# Side-chain swaps in an antibody Fv against a DUF2188 domain-containing protein

The target is a DUF2188 domain-containing protein: MSIDRIVFTVTRHEGQWAVEQDGRYFAHSREKEEAKAAANRHARAAQDEGRACQVRVLGEHGFLNG

The starting Fv, with heavy (HC) and light (LC) chains each numbered sequentially: VH: QVQLQQWGAGLLKPSETLSLTCAVYGVSLSDSIWYWIRQPPGKGLEWIGEIVANGDANYNPSLKSRVTISVDTSKNQFSLKLSSVTAADTAVYYCARSDDDKSDTDSEAFDIWGQGTMVTVSS VL: DIQMTQSPSSLSASVGDRVTITCRASQSVSSYLNWYQQKPGKAPKLLIYAASSLQSGVPSRFSGSGSGTDFTLTISSLQPEDFATYYCQQSGSTPWTFGQGTKLEIK

Structure prediction before any mutation:
């Protein structure tokens, strides 16, 4: 079990938006907001289990989250 | 202030590999999805493929066996290789981006384009 | 692949005319439809995204409408700088595809 935080990344995979975790992709959607929602749901579930986690979204560091 | 500048060899012989580079100014490669699009003389536009900064790429199935798109994050550049060219690959090649930081407009619309590179494959 | 068919392939018009160009998709693309203007020797310029949203910096005489399979680009009062070729492009599913273009010429 890693002591590093779990990272969920909303990015592109196979021409769609998807959530990436540890090299695995899931929650593929045409809609970016649906993939973001899925990443947030998984992060909340991990936090409820006492796990540290982070959500990262393509294009939303520095420009949008400030 | 986002700008794309592209370069590469414009005259090729059949069977050679087309190689083009696009430099990105004003934003990081991590900020957007990056594209290659081509336009044969007097014809319409064809999407070649796309890439994001982590190297994940997706290609037009019609070209997938011959195309590679790559990133060089240290130089803030992305590139196109198209192998085994023929006269049918003669076109103007463009790099482009879509602005995907607006969640309600994720339209894969190409809002910024490079200047274009004419590539001629001799018959 | 989703095939995009534009009509007409070319047209002639005068400054001040109202111009309508249509784009038909072979299957529904919802509202994932973009319009571009291209002048000779230049890269395309985005005009309209998401069927009807006007790109920043584009004059308001350009408008887009439609959803599903049938889309329209309208220029309400043609200006001299609007003579160009216009393309639609769908982004509903990969591969992203373009219409064959509509050439708008001065009468």

All structures and binding effects described here are computed, not measured.

## HC D101S

The first candidate, HC D101S, is predicted to be an improved binder. In CDR-H3, Asp101 lies at the edge of target Lys32, Gly59 and Glu60, and serine stays loosely near the latter two. HC Asp100 gains contact with target Leu58, while HC Asp106 loses its hydrogen bonds to target Arg30 and Lys32 and its packing against Lys32. Removing a negative charge near Glu60 may account for the net benefit. This candidate becomes the working design.

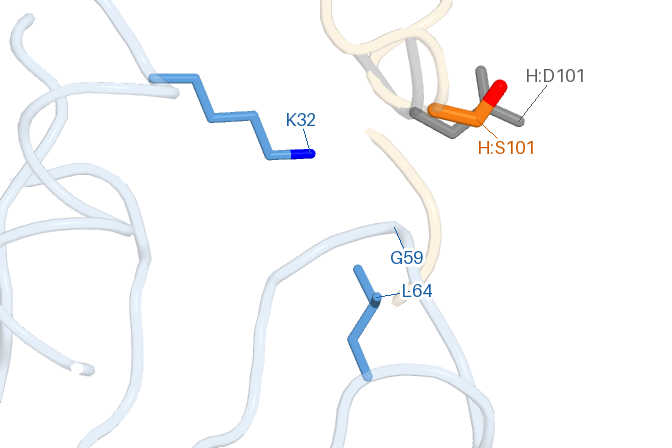
HC D101S near target Lys32, Gly59 and Leu64, with the old side chain in gray, the new one in orange and target residues in blue. Each close-up shows one of several predicted models, with close polar atoms joined by dashes; a bond that most other predictions lack is treated as absent in the text.

## HC S32R

With HC S32R, we expect binding to be far weaker than the working design's. Ser32, in CDR-H1, only grazes target Leu58, yet arginine here leaves the complex without a reliable modelled arrangement. There are no new contacts to interpret, but the site may not accommodate a long, charged side chain. The swap is dropped.

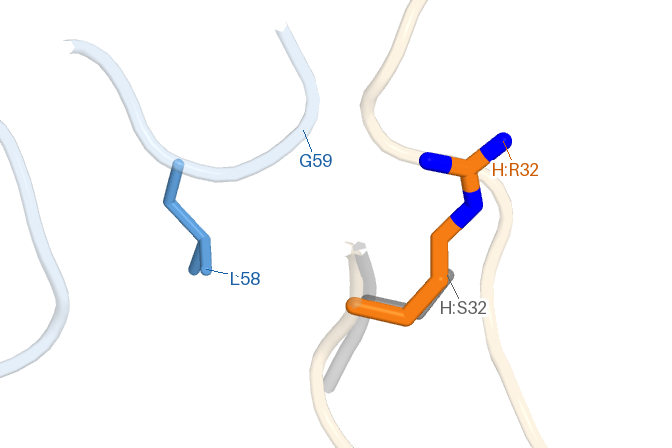
HC S32R beside target Leu58 and Gly59.

## HC I33V

The predicted effect of HC I33V on binding is essentially null. Ile33, in CDR-H1, rests against target Arg12 and Trp17. Valine, one carbon smaller, keeps Arg12 and trades Trp17 for Leu58. Either branched hydrophobic residue appears to suit this surface, and the working design retains isoleucine.

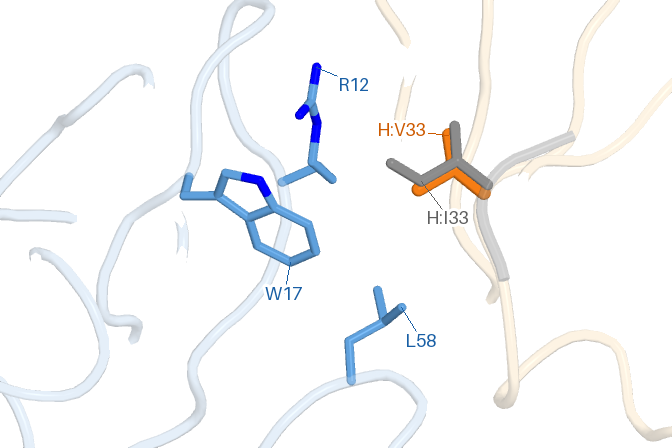
HC I33V with target Arg12, Trp17 and Leu58.

## LC G92T

Given LC G92T, the Fv will likely bind the target no differently. Glycine and threonine at this CDR-L3 position both make only marginal contact with target Arg30. The added side chain seems to fit without finding a useful partner, so Gly92 stays.

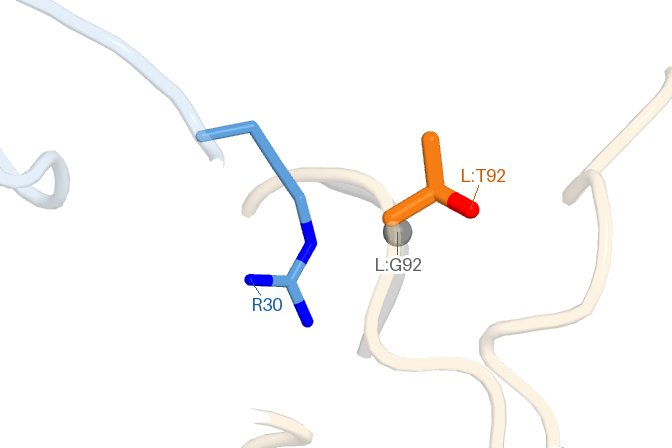
LC G92T next to target Arg30.

## HC S107D

HC S107D is predicted to lower affinity. Ser107, in CDR-H3, sits against target Trp17, whereas aspartate loses that contact and only brushes target Arg30. The carboxylate would be costly to strip of water and forms no salt bridge in return, which may explain the decline. Serine is kept.

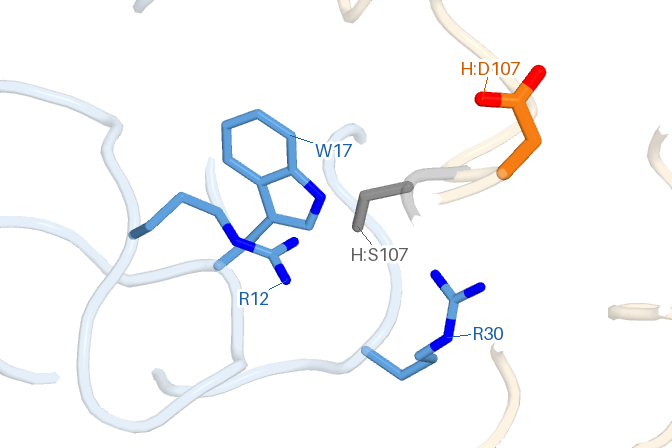
HC S107D with target Arg12, Trp17 and Arg30.

## HC S32K

The computed verdict on HC S32K is a severely impaired binder. Serine's light contact with target Leu58 again gives way to a complex that cannot be placed with confidence. Lysine and arginine are both long and positive, so size, charge or both could be responsible. The working design is unchanged.

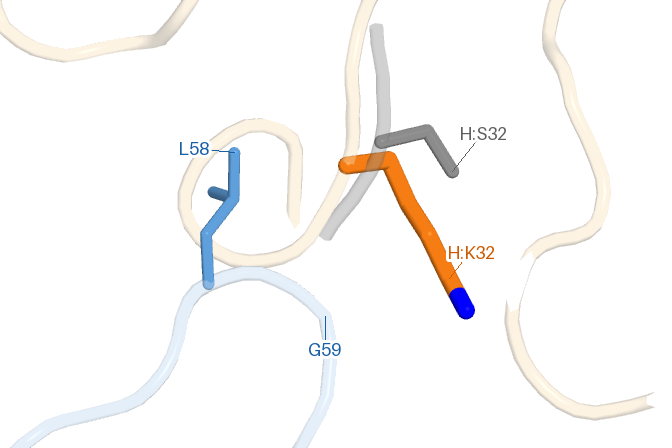
HC S32K beside target Leu58 and Gly59.

## HC S30V

For HC S30V, expected binding is weaker than that of the working design. Valine skims target Leu58 and Gly59 just as serine does, but the neighboring HC Asp31 loses its hydrogen bond to target His61. A branched, nonpolar residue may disturb this part of CDR-H1, although its own contacts reveal no cause. The swap is set aside.

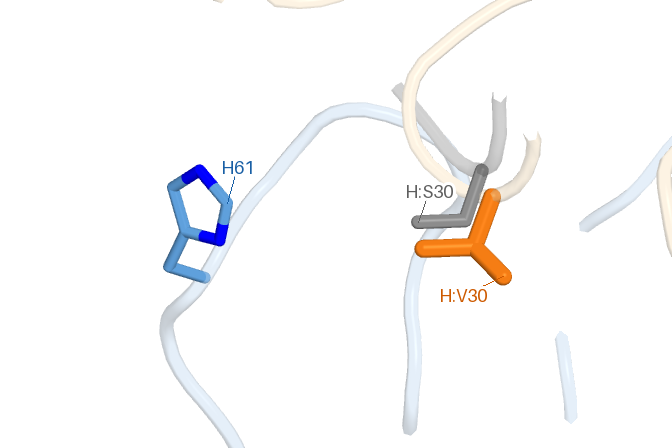
HC S30V shown with target His61.

## LC Y32F

LC Y32F has an unfavorable predicted effect on binding. Tyr32, in CDR-L1, lays its ring against target Arg30 and hydrogen-bonds to target Glu31. Phenylalanine preserves the ring contact but lacks the hydroxyl, and the bond to Glu31 disappears, as does the one between HC Asp31 and target His61. The missing hydroxyl is the most direct explanation, and tyrosine is retained.

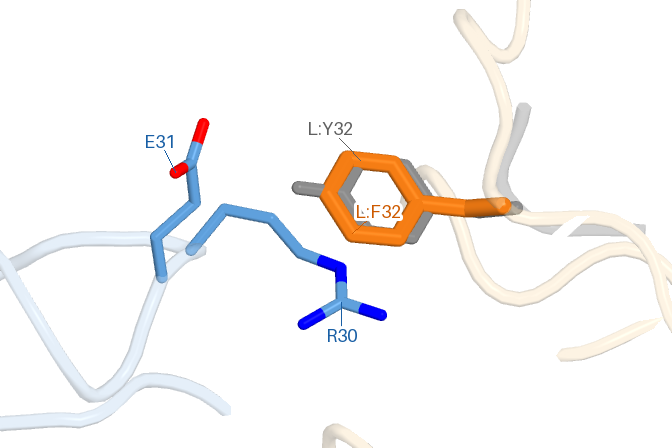
LC Y32F with target Arg30 and Glu31.

## HC N58S

If the Fv carries HC N58S, it will likely bind about as well as before. Asn58, in CDR-H2, lies against target Gly15, while the shorter serine only approaches the Glu14–Gly15 loop. The bond from HC Asp31 to target His61 is lost here too, suggesting that its loss alone does not explain the two preceding results. Asparagine stays.

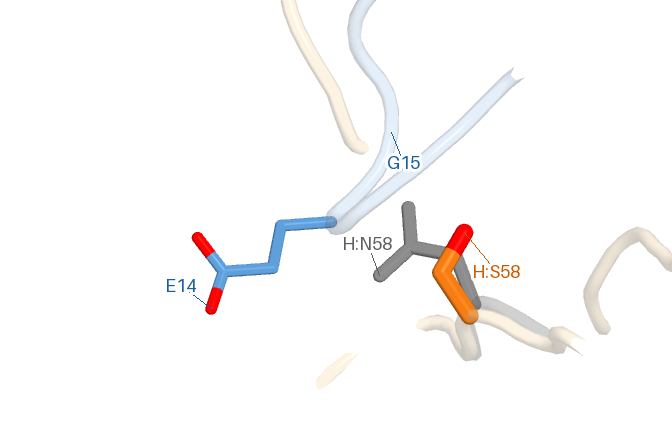
HC N58S beside target Glu14 and Gly15.

## LC W96Y

LC W96Y is modelled as affinity-enhancing. Trp96, in CDR-L3, makes only glancing contact with target Arg12 and Gly15, whereas tyrosine forms a hydrogen bond to Arg12. The position remains aromatic, and the gain probably comes from a hydroxyl able to accept a bond from the arginine. The swap joins HC D101S in the working design.

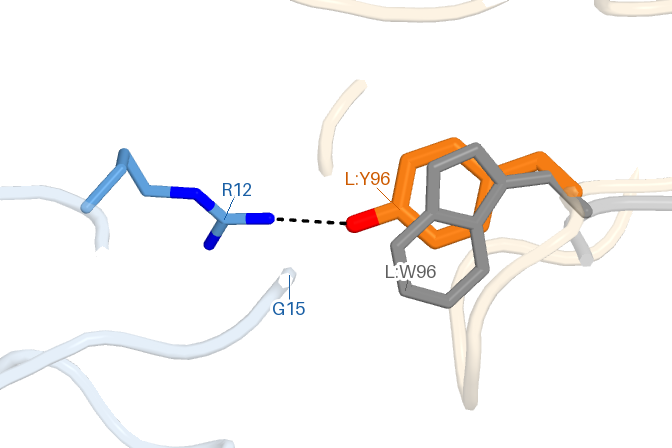
LC W96Y with target Arg12 and Gly15.

## HC D106E

HC D106E yields an equivalent binder in the predictions. Both acidic residues at this CDR-H3 position nestle against target Trp17 and Lys32. A hydrogen bond from the binder's backbone to target Arg30 is replaced by one to the backbone of Lys32. Elsewhere, LC Thr94 gains contact with target Gly15, and LC Tyr32 stops packing against target Glu31. These exchanges appear to balance, and aspartate is kept.

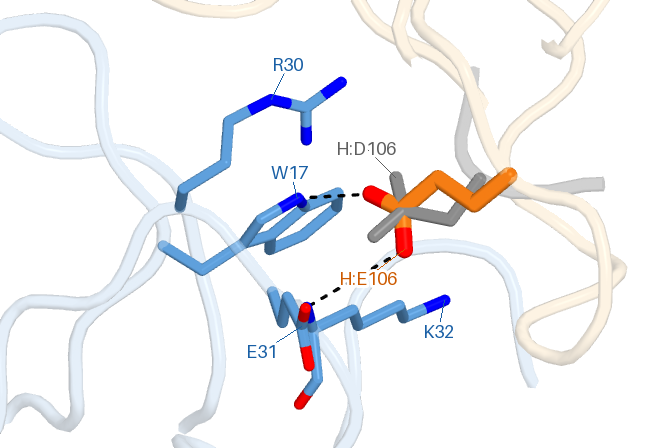
HC D106E with target Trp17, Arg30, Glu31 and Lys32.

## HC S101R

We expect HC S101R to bind on par with the working design. Like serine, arginine remains peripheral to target Lys32, Gly59 and Glu60, forming no salt bridge with the glutamate. LC Tyr32 again loses its packing against target Glu31. The earlier gain at HC position 101 therefore seems to reflect removal of aspartate more than a specific need for serine, which nonetheless stays.

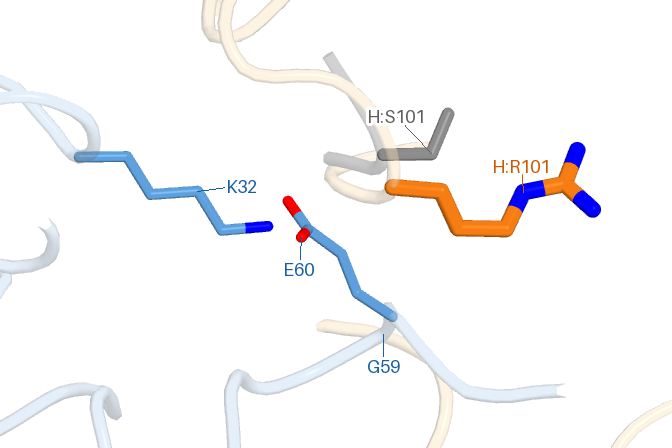
HC S101R near target Lys32, Gly59 and Glu60.

## HC D31N

The computed effect of HC D31N on binding is unfavorable. In the current working design, this CDR-H1 aspartate is only loosely associated with target Leu58, Gly59 and His61. Asparagine loses touch with His61, while HC Glu108 gains a hydrogen bond to target Trp17. The negative charge may be useful near the histidine, but such faint contacts do not settle the cause. The swap is not adopted.

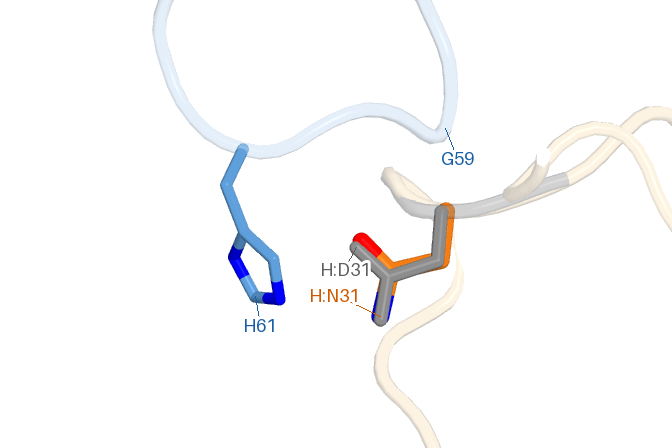
HC D31N with target Gly59 and His61.

## HC D56N

With HC D56N, the Fv will likely bind the target better. Asp56, in CDR-H2, leans on target His13. Asparagine instead hydrogen-bonds to target Tyr25 and to the backbone of target Arg12. Its amide can donate hydrogen bonds as well as accept them, which plausibly suits these partners better than a carboxylate does. The working design takes up this swap alongside HC D101S and LC W96Y.

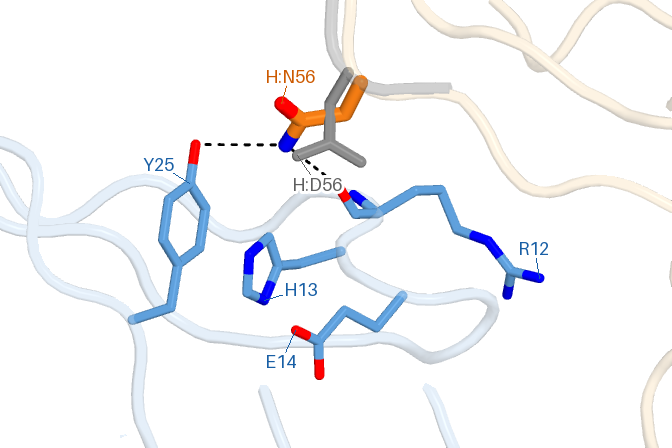
HC D56N with target Arg12, His13, Glu14 and Tyr25.

## LC Y32D

LC Y32D is predicted to lower affinity sharply. Tyrosine lies against target Arg30 and Glu31 and hydrogen-bonds to the latter, but aspartate holds no stable contact and the binding pose shifts. HC Asp106 and HC Glu108 lose their salt bridges to Arg30, and Asp106 also loses its hydrogen bond to target Trp17. Compared with the milder phenylalanine result, this suggests that the ring helps seat the Fv, though repulsion from Glu31 may add to the damage. Tyrosine remains.

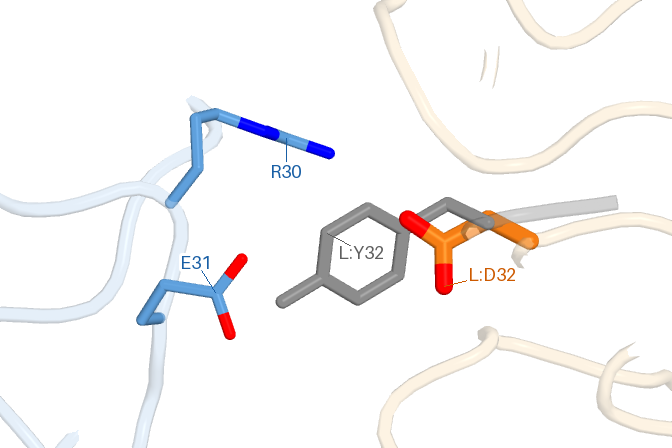
LC Y32D with target Arg30 and Glu31.

## HC E108G

The models rate HC E108G an equivalent binder. Glu108, in CDR-H3, forms a salt bridge with target Arg30, which glycine scarcely reaches. The bridge may be dispensable because HC Asp106 also pairs with that arginine in the working design. With no gain on offer, glutamate is retained.

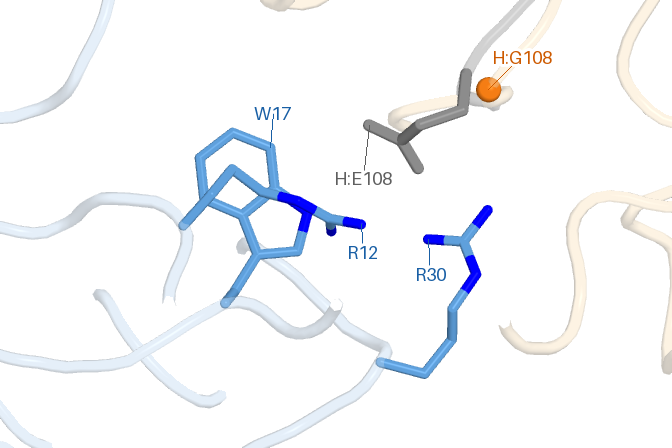
HC E108G with target Arg12, Trp17 and Arg30.

## HC V52Q

For HC V52Q, we expect much weaker binding than the working design's. Val52, in CDR-H2, fits against target Arg12 and Leu58. Glutamine keeps those contacts and adds hydrogen bonds to target Thr11 and the Arg12 backbone. The HC Asp106 backbone also gains a bond to target Arg30, while LC Tyr32 loses packing against target Glu31. These contacts do not explain so large a drop, though a longer, polar side chain may be costly to bury beside Leu58. The swap is dropped.

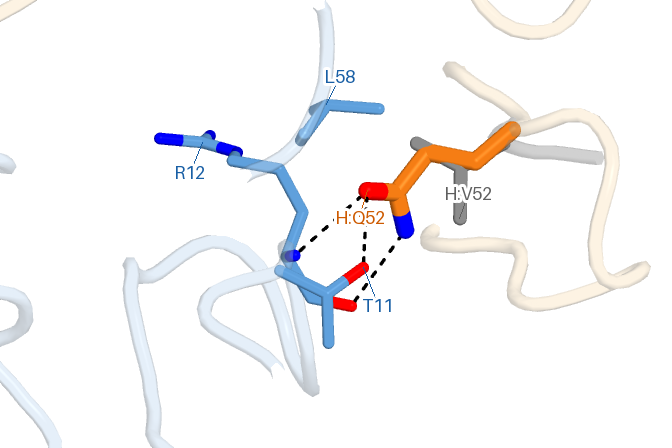
HC V52Q with target Thr11, Arg12 and Leu58.

## Final design

The best design overall combines HC D101S, HC D56N and LC W96Y. It is predicted to bind far better than the starting Fv, and its interface is modelled with confidence.

Final sequence: VH: QVQLQQWGAGLLKPSETLSLTCAVYGVSLSDSIWYWIRQPPGKGLEWIGEIVANGNANYNPSLKSRVTISVDTSKNQFSLKLSSVTAADTAVYYCARSDDSKSDTDSEAFDIWGQGTMVTVSS VL: DIQMTQSPSSLSASVGDRVTITCRASQSVSSYLNWYQQKPGKAPKLLIYAASSLQSGVPSRFSGSGSGTDFTLTISSLQPEDFATYYCQQSGSTPYTFGQGTKLEIK

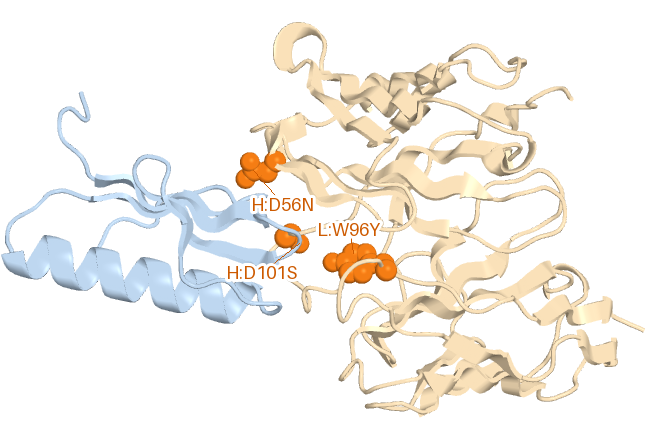
The final complex, with the target in pale blue, the binder in pale orange and the side chains that differ from the start as orange spheres.

## What the predictions favor

The modelled interface centers on target Arg12 and Arg30. Arg12 is held by a salt bridge from HC Glu50 (not varied here), hydrogen bonds from LC Tyr96 and HC Asn56, and packing from HC Ile33 and HC Val52. The predictions favor tyrosine over tryptophan at LC 96 and an amide over an acid at HC 56, where target Tyr25 is also within reach. Compact hydrophobic residues suit the surface around target Trp17 and Leu58: isoleucine or valine at HC 33, and valine at HC 52.

At target Arg30 and Glu31, the predictions favor tyrosine at LC 32, with both its ring and its hydroxyl. Either acidic residue serves at HC 106, against target Trp17 and Lys32. HC Glu108 can give way to glycine, and HC 58 and LC 92 tolerate the small polar residues tried.

The predictions most strongly disfavor arginine or lysine at HC 32, aspartate at LC 32 and glutamine at HC 52. They also argue against aspartate at HC 101 or HC 107, valine at HC 30 and asparagine at HC 31. On this target, a light contact does not mean a position is free to change, and added hydrogen bonds do not ensure stronger predicted binding.